Target, interleukin-1 from Metatheria: MDSEKSKQLSRDIVSIIHLKDTNQQVLILQDNILIASPHSDYVTPVTFASLPCRDIENLAIDKGSPIYLGIDGKELCLCCEESEGEPTLKLKEKNVWKLYQSKDAEKPFVFYQDQNGSMSSLESAAYPGWFICTSSERNRPLRMTQQKEPNCNTSFYLSQ

Starting design, a 63-residue minibinder: PTLDELIELTTGQIELFIYNADLLRDKGGEYSEDTKRKIRNKMVMYGDEIRKLIRAIIKKLNQ

Here is the predicted structure of the unmutated complex.
């Protein structure tokens, strides 16, 4: 399969999104960890394939749109799972298309995207009340928070 | 994606759109304004994807 050609078709057809925080940080993939970093001509920001979770009758209706987030061009998806007693953001080997095709939600991979205007929050379906966030400090890992932490940004621009 | 994959994606988005529309029609009076806003926002997101997917299907069929 021509992965470069397939990648371009995915960007034209599926919801391929760029993610920026409110401090104009983009995401960079380093050693299987997403780092929020200021934009630079010398780095390639990560883009995501966003697909809906179809098992919505088993998900909350009073939250945002349940989605899966895969790394564009790779077999990696965002996942929130417990690590050392706390919900932790990880990248797991997974095909986002396979997640979409499943009739049953894999909740650790599901995030509620709650869009207000041009900005969205991303809440874990597996761990309600936990949100994806960036640090106000530059070059820190993308992580999960319960939204009460200082210097934590849970608002993102998701654009195509 | 193949034509079959585009159709599968479009079908899924339509099903999600309809499910949320039915929630508002059948149970909207029971929901808070914030919950209704979230349901409507989901419908907007699914509708936007449906429009993009239909364009992609038409493009694929014209090749």
């Amino acid at each position: 399969m021509d992965s470069e050609k397939s990648k371009q078709l995915s960007r034209d057809i599926v919801s391929i999104i760029h993610l920026k925080d409110t401090n104009q940080q983009v995401l960079i993939l380093q050693d299987n960890i997403l780092i929020a970093s200021p934009h630079s001509d010398y780095v390639t920001p990560v883009t995501f394939a966003s697909l809906p979770c179809r098992d919505i009758e088993n998900l909350a209706i009073d939250k945002g749109s349940p989605i899966y987030l895969g790394i564009d061009g790779k077999e990696l998806c965002l996942c929130c799972e417990e690590s050392e007693g706390e919900p932790t953001l990880k990248l797991k080997e997974k095909n986002v298309w396979k997640l979409y095709q499943s009739k049953d939600a894999e909740k650790p991979f599901v995030f509620y995207q709650d869009q207000n205007g041009s900005m969205s929050s991303l809440e874990s379906a597996a761990y309600p009340g936990w949100f994806i966030c960036t640090s106000s400090e530059r070059n820190r890992p993308l992580r999960m928070t319960q939204q009460k932490e200082p210097n934590c940004n849970t608002s993102f621009y998701l654009s195509q | 994606p193949t034509l079959d994959e585009l159709i599968e994606l479009t079908t899924g988005q339509i099903e999600l759109f309809i499910y949320n529309a039915d929630l508002l029609r059948d149970k909207g009076g029971e929901y808070s304004e914030d919950t209704k806003r979230k349901i409507r926002n989901k419908m907007v997101m699914y509708g936007d994807e449906i429009r993009k997917l239909i364009r992609a299907i038409i493009k694929k069929l014209n090749q």

The binder lays two helices across a site that mixes hydrophobic target residues (I13, P52, I56, I61, W97, Y100) with charged ones (D12, R54, D62, D114) and exposed loop backbone. All structures and binding outcomes here are computed predictions, and none is an experimental measurement.

Each step mutates the running best, which is at first the starting design. Residues belong to the binder unless marked as the target's.

## Step 1: L9R and Y31F

L9 rests against target W97 and Y100, and Y31 against target I61. What do L9R and Y31F do?

They are predicted to weaken binding greatly and are dropped. The variant has no reliable placement on the target. Putting a charge where leucine meets two aromatic rings is a plausible cause, though neither mutation is tested alone.

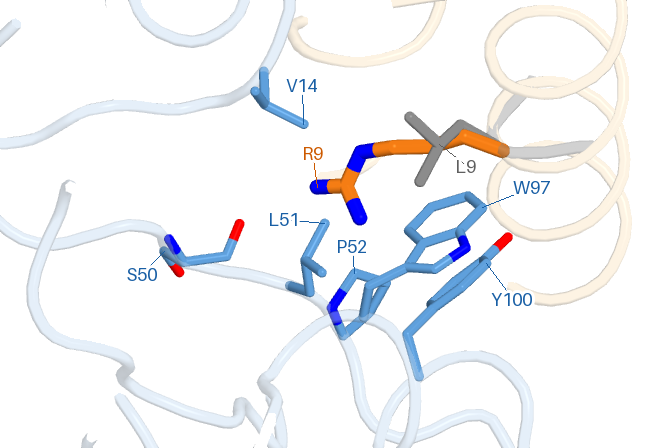
L9R overlaid on the earlier pose near target W97 and Y100, with the old side chain gray, the new one orange and target residues blue. Each close-up shows one of several predicted models, with close polar atoms joined by dashes; a bond that most other predictions lack is treated as absent in the text.

## Step 2: I39W

I39 only grazes target I61. How does the bulkier I39W fare?

Predicted binding is about unchanged, so I39 stays. The tryptophan hydrogen-bonds to the backbone of target I61, but E15 loses its salt bridge to target R54. Such gains and losses may cancel.

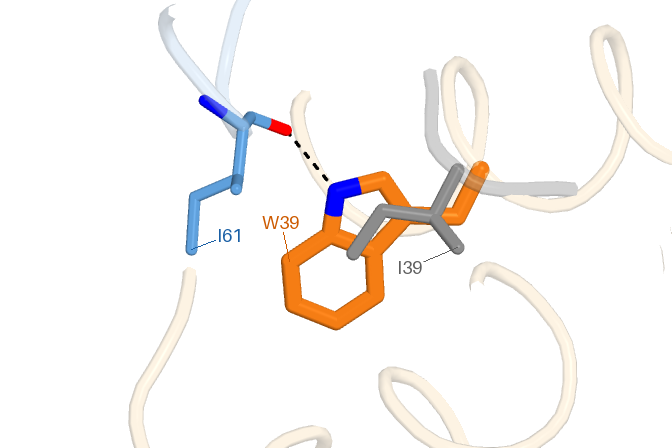
I39W beside target I61.

## Step 3: E15M and R37E

E15 forms a salt bridge with target R54, while R37 has no lasting contact. What follows from E15M with R37E?

The pair comes out far behind in the prediction and is discarded. The binder sits differently, with M15 against target I56 and E37 unengaged. Losing the salt bridge, reversing the charge at 37, or both could be responsible.

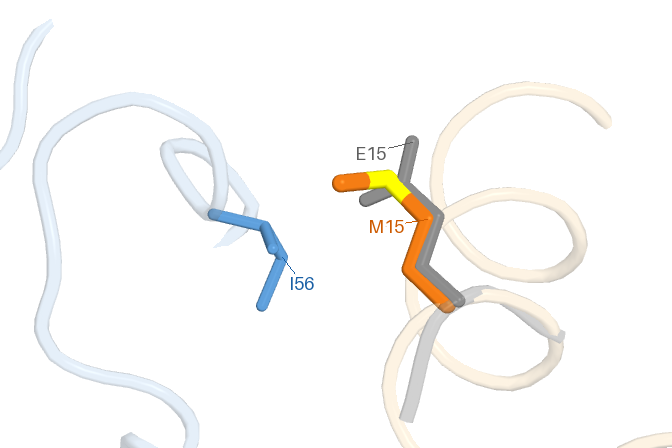
E15M near target I56, with the old binder overlaid on the new pose.

## Step 4: K52R

K52, on the second helix, hydrogen-bonds to target Q160. Does K52R, which keeps the charge, make a difference?

It is predicted to strengthen binding and joins the running best. R52 hydrogen-bonds to the backbone of target D12 and I13. Arginine's broad tip carries more donors than lysine's, which probably suits neighbouring backbone carbonyls.

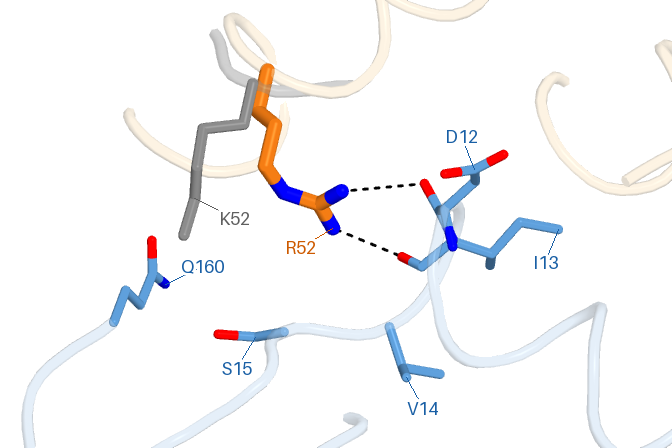
K52R with target D12, I13 and Q160.

## Step 5: G12S, E30Q and I39T

G12 brushes target Y100, I39 brushes target I61, and E30 has no regular partner. What happens with G12S, E30Q and I39T?

This set is predicted to diminish binding sharply and is not kept. No dependable bound arrangement emerges, so contacts cannot show which mutation matters.

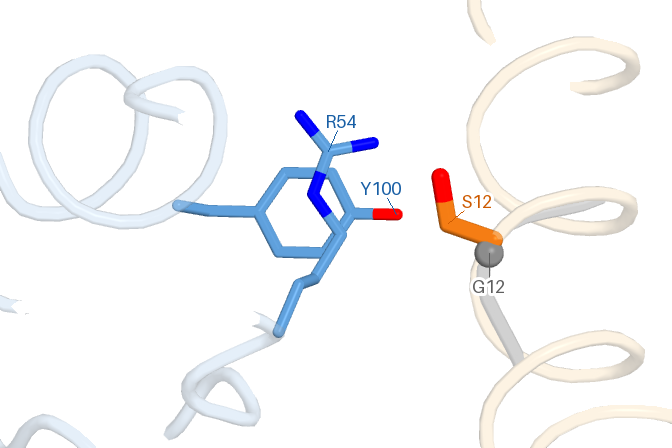
G12S overlaid on the earlier pose near target R54 and Y100.

## Step 6: T35I

T35 lies against target D62. What is the effect of T35I?

It comes out behind in the prediction, and threonine remains. I35 still meets target D62, so the contacts do not explain the drop. A larger nonpolar group may fit poorly beside that acidic residue.

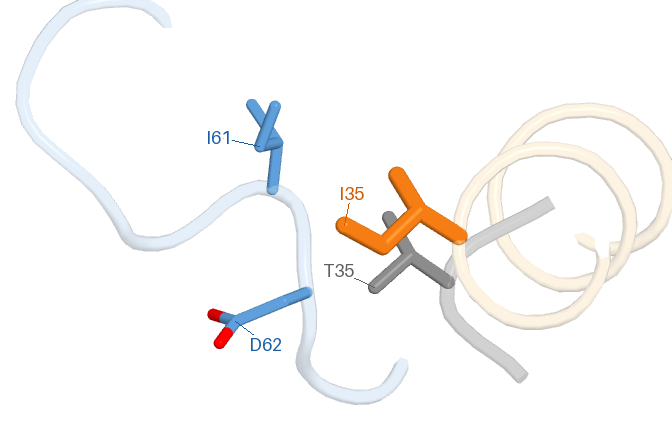
T35I beside target I61 and D62.

## Step 7: L16N and A56E

L16 touches target P52 and I56, while A56 now makes no consistent contact. How do the more polar L16N and A56E compare?

Together they are predicted to boost binding, and both carry forward. N16 stays against target I56 and hydrogen-bonds to the backbone of target R54. E56 reaches target I13 and D12, despite sharing the latter's charge. Elsewhere, E8 gains a salt bridge to target R54 and Q13 a hydrogen bond to target Y100. These polar links may outweigh the repulsion, but neither mutation can be credited alone.

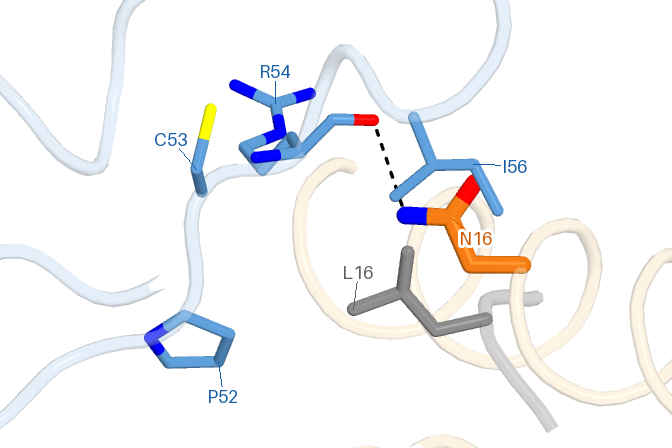
L16N with target P52, R54 and I56.

## Step 8: E8H and Y19W

E8 now pairs with the positive charges of target R54 and K103, and Y19 leans on target I56. What comes of E8H and Y19W?

The variant comes out far behind in the prediction and is set aside. Its position on the target is uncertain. Removing the acid probably costs the salt bridges, and the larger ring at 19 might also crowd the target's loop.

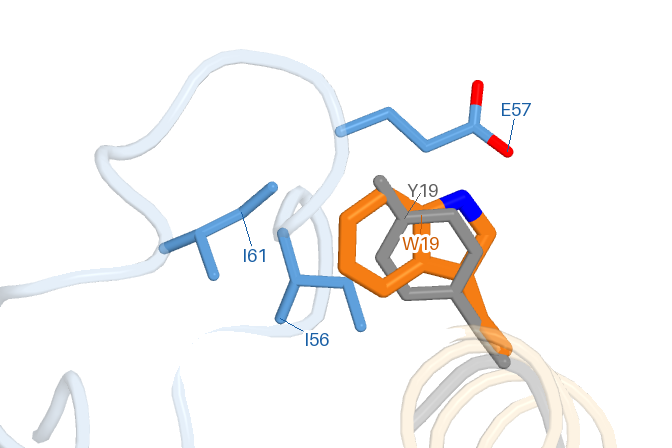
Y19W overlaid on the earlier pose near target I56, E57 and I61.

## Step 9: G12S, E49Q and E56R

G12 has no stable contact, E49 touches target P52 and hydrogen-bonds to target Y100, and E56 sits by target D12 and I13. Where do G12S, E49Q and E56R lead?

The trio comes out ahead in the prediction and becomes the running best. S12 hydrogen-bonds to target R54. Q49 retains the bond to target Y100 and adds one to the backbone of target I13. R56 forms a salt bridge with target D12, as K59 loses its own, and bonds to the backbone of target L9.

Better charge matching and new hydrogen bond donors plausibly help, though their shares are unknown. G12S also appears in step 5, so it is evidently tolerable in some settings.

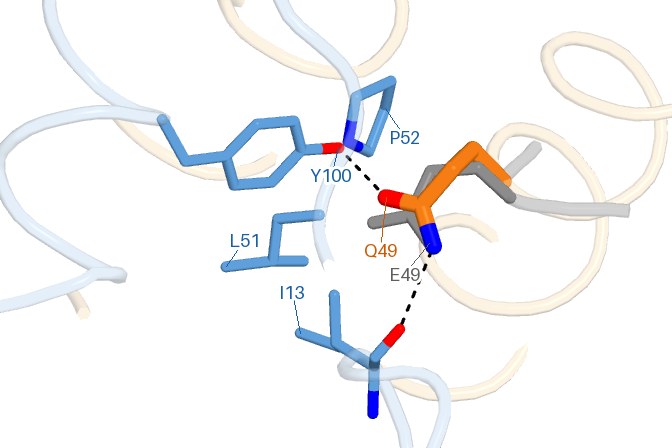
E49Q among target I13, P52 and Y100.

## Step 10: T35K

T35 still adjoins the acidic target D62. What does a positive charge, from T35K, do here?

The prediction is about level, and T35 stays. K35 makes only glancing contact with target D62 and forms no salt bridge, suggesting that opposite charges also need suitable geometry.

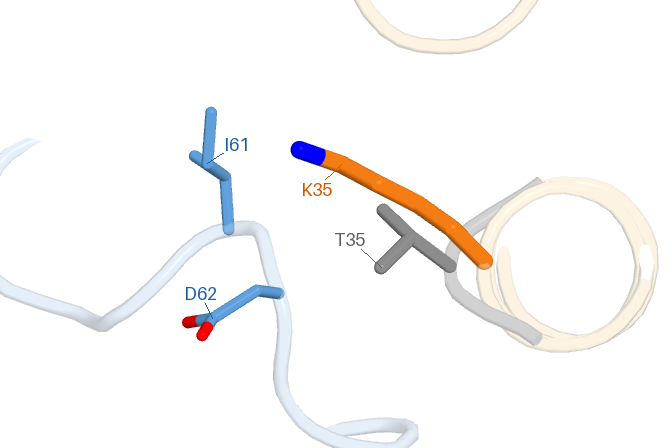
T35K near target I61 and D62.

## Step 11: N16L, Y31L and T35V

N16 bonds to the backbone of target R54 and touches target I56, Y31 skims target I61, and T35 meets target D62. What if N16L, Y31L and T35V make all three nonpolar?

Predicted binding holds about steady, and none is adopted. L16 lies against target R54 and I56 without the hydrogen bond, L31 is unengaged, and V35 still meets target D62. Nonpolar contact may compensate for the lost bond, so asparagine does not look essential at 16.

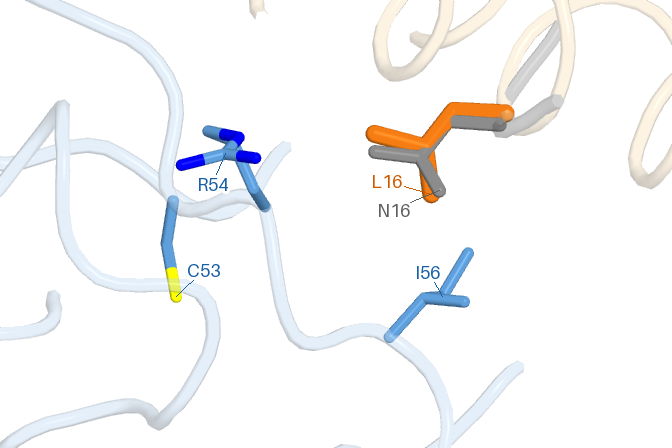
N16L with target C53, R54 and I56.

## Step 12: Y19P, D48Q and Q49K

Y19 contacts target I56, D48 grazes target S15, and Q49 links target I13, P52 and Y100. How does the design respond to Y19P, D48Q and Q49K?

These mutations are predicted to weaken binding and are left out. P19 still touches target I56, Q48 has no regular partner, and K49 bonds to target S15 in place of target Y100. On the first helix, E8 and L9 lose hold of target R54. Proline may distort that helix, although the change at 49 could also contribute.

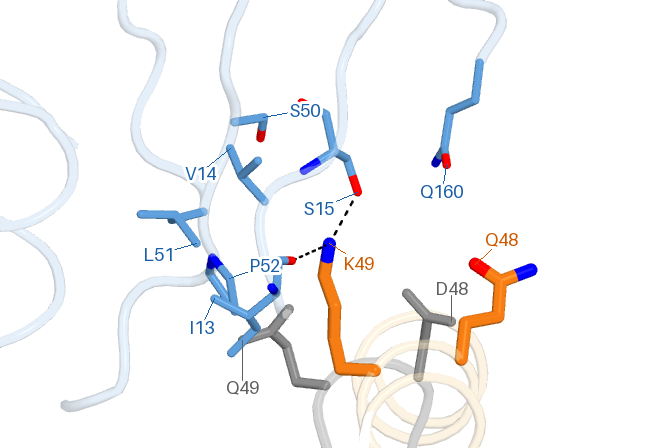
Q49K and D48Q near target I13, S15 and P52.

## Step 13: K38H and M45W

K38 bonds to the backbone of target D62 and forms a salt bridge with target D114, while M45 covers target P52 and S65. What do K38H and M45W bring?

They are predicted to diminish binding, so the running best stands. H38 touches target D62, K63 and D114 but makes neither polar link. W45 extends to target I67. Shorter and mostly neutral, histidine probably cannot do lysine's job, though tryptophan's bulk is another possible cause.

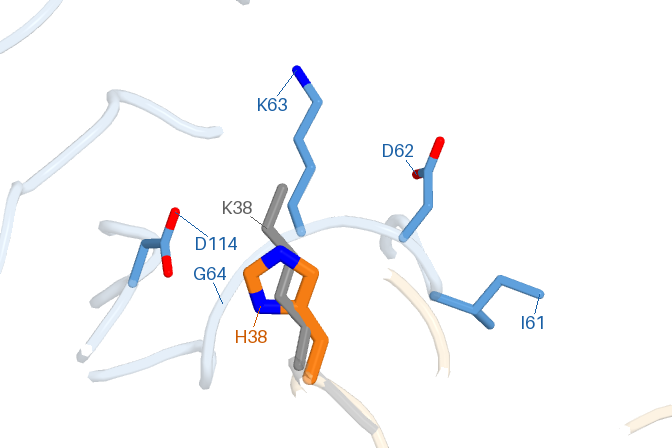
K38H with target D62, K63 and D114.

## Step 14: Q13N, Y31L and R56E

Q13 rests on target Y100, Y31 lightly meets target I61, and R56 engages target L9, D12 and I13. What results from Q13N, Y31L and R56E?

The designs roughly tie in the prediction, and the running best is retained. N13 hydrogen-bonds to target Y100, and L31 has no lasting contact. E56 faces the like charge of target D12, but K59 regains its salt bridge there. That may cushion the reversal, and it cautions against crediting step 9 to R56 alone.

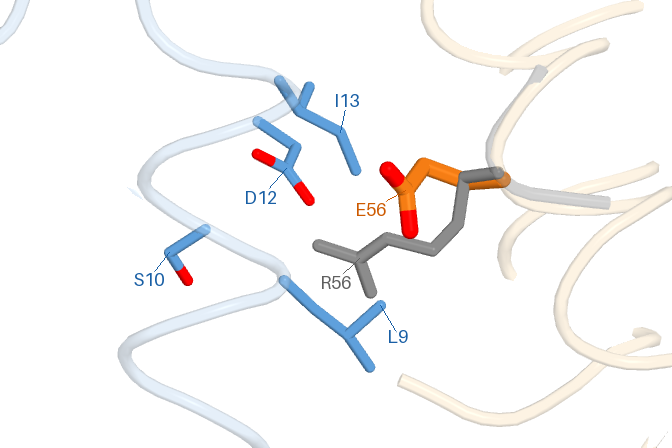
R56E beside target L9, D12 and I13.

## Step 15: E5Q, E8A and L53H

E5 just reaches target Q101, E8 pairs with target R54, and L53 sits against target I13. How do E5Q, E8A and L53H turn out?

The combination is predicted to weaken binding severely and is dropped. The binder cannot be placed with any certainty. As in step 8, the acid at 8 is gone, but a polar histidine against target I13 could be equally costly.

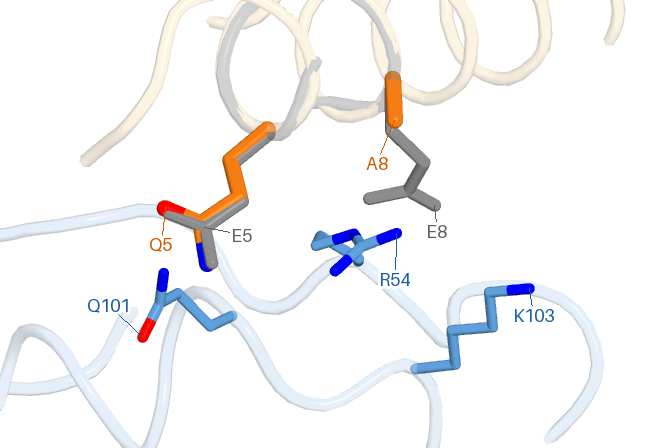
E5Q and E8A overlaid on the earlier pose near target R54, Q101 and K103.

## Step 16: E5T, L9M and R37H

E5 skims target Q101, and L9 nestles among target R54, W97 and Y100. R37 now forms a salt bridge with target D114 and bonds to the backbone of target Q115. What do E5T, L9M and R37H change?

This variant comes out far behind in the prediction and is not carried forward. None of the new residues keeps a consistent contact. Losing footholds on both helices probably explains the size of the drop.

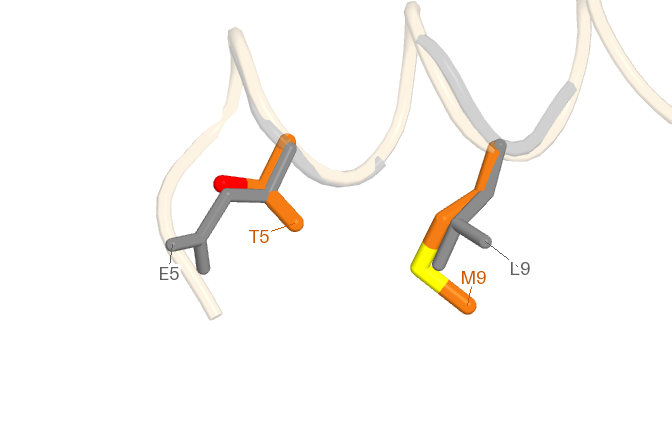
L9M and E5T, with the old binder overlaid on the new pose.

## Which design is best overall?

The design from step 9 comes out far ahead of the start in the prediction, with a confidently modelled interface. Relative to the start, it carries G12S, L16N, E49Q, K52R and A56R.

Its sequence: PTLDELIELTTSQIENFIYNADLLRDKGGEYSEDTKRKIRNKMVMYGDQIRRLIRRIIKKLNQ

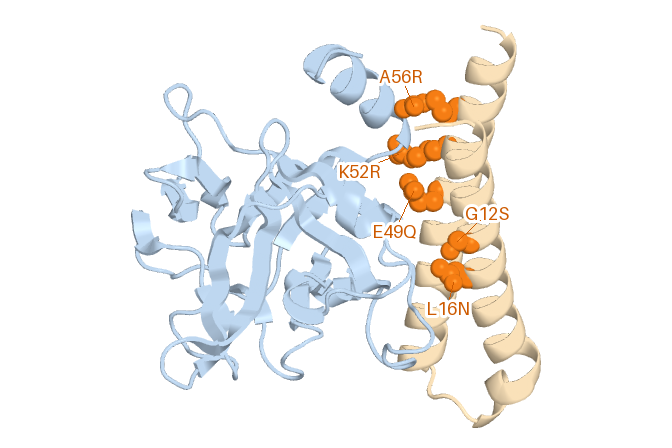
The final complex, with the target pale blue, the binder pale orange and side chains that differ from the start as orange spheres.

## What does this target want from a binder?

On the first helix, the predictions favor leucine at 9 against target W97 and Y100, with an acid at 8 and a small polar residue at 12 facing target R54. Positions 16 and 19 cover target I56, and either asparagine or leucine appears acceptable at 16.

On the second helix, they favor long basic side chains at 37 and 38 near target D114, and donors that reach target backbone, as K42, Q49 and R52 do. Arginine at 52 is the only gain isolated by a single mutation. M45, Y46 and L53 supply hydrophobic contact around target P52 and I13, while a positive charge at 56 or 59 can serve target D12.

The predictions disfavor isoleucine at 35. Replacing E8, L9, R37 or K38, or putting proline in the first helix, also looks best avoided, although that evidence comes only from combined mutations.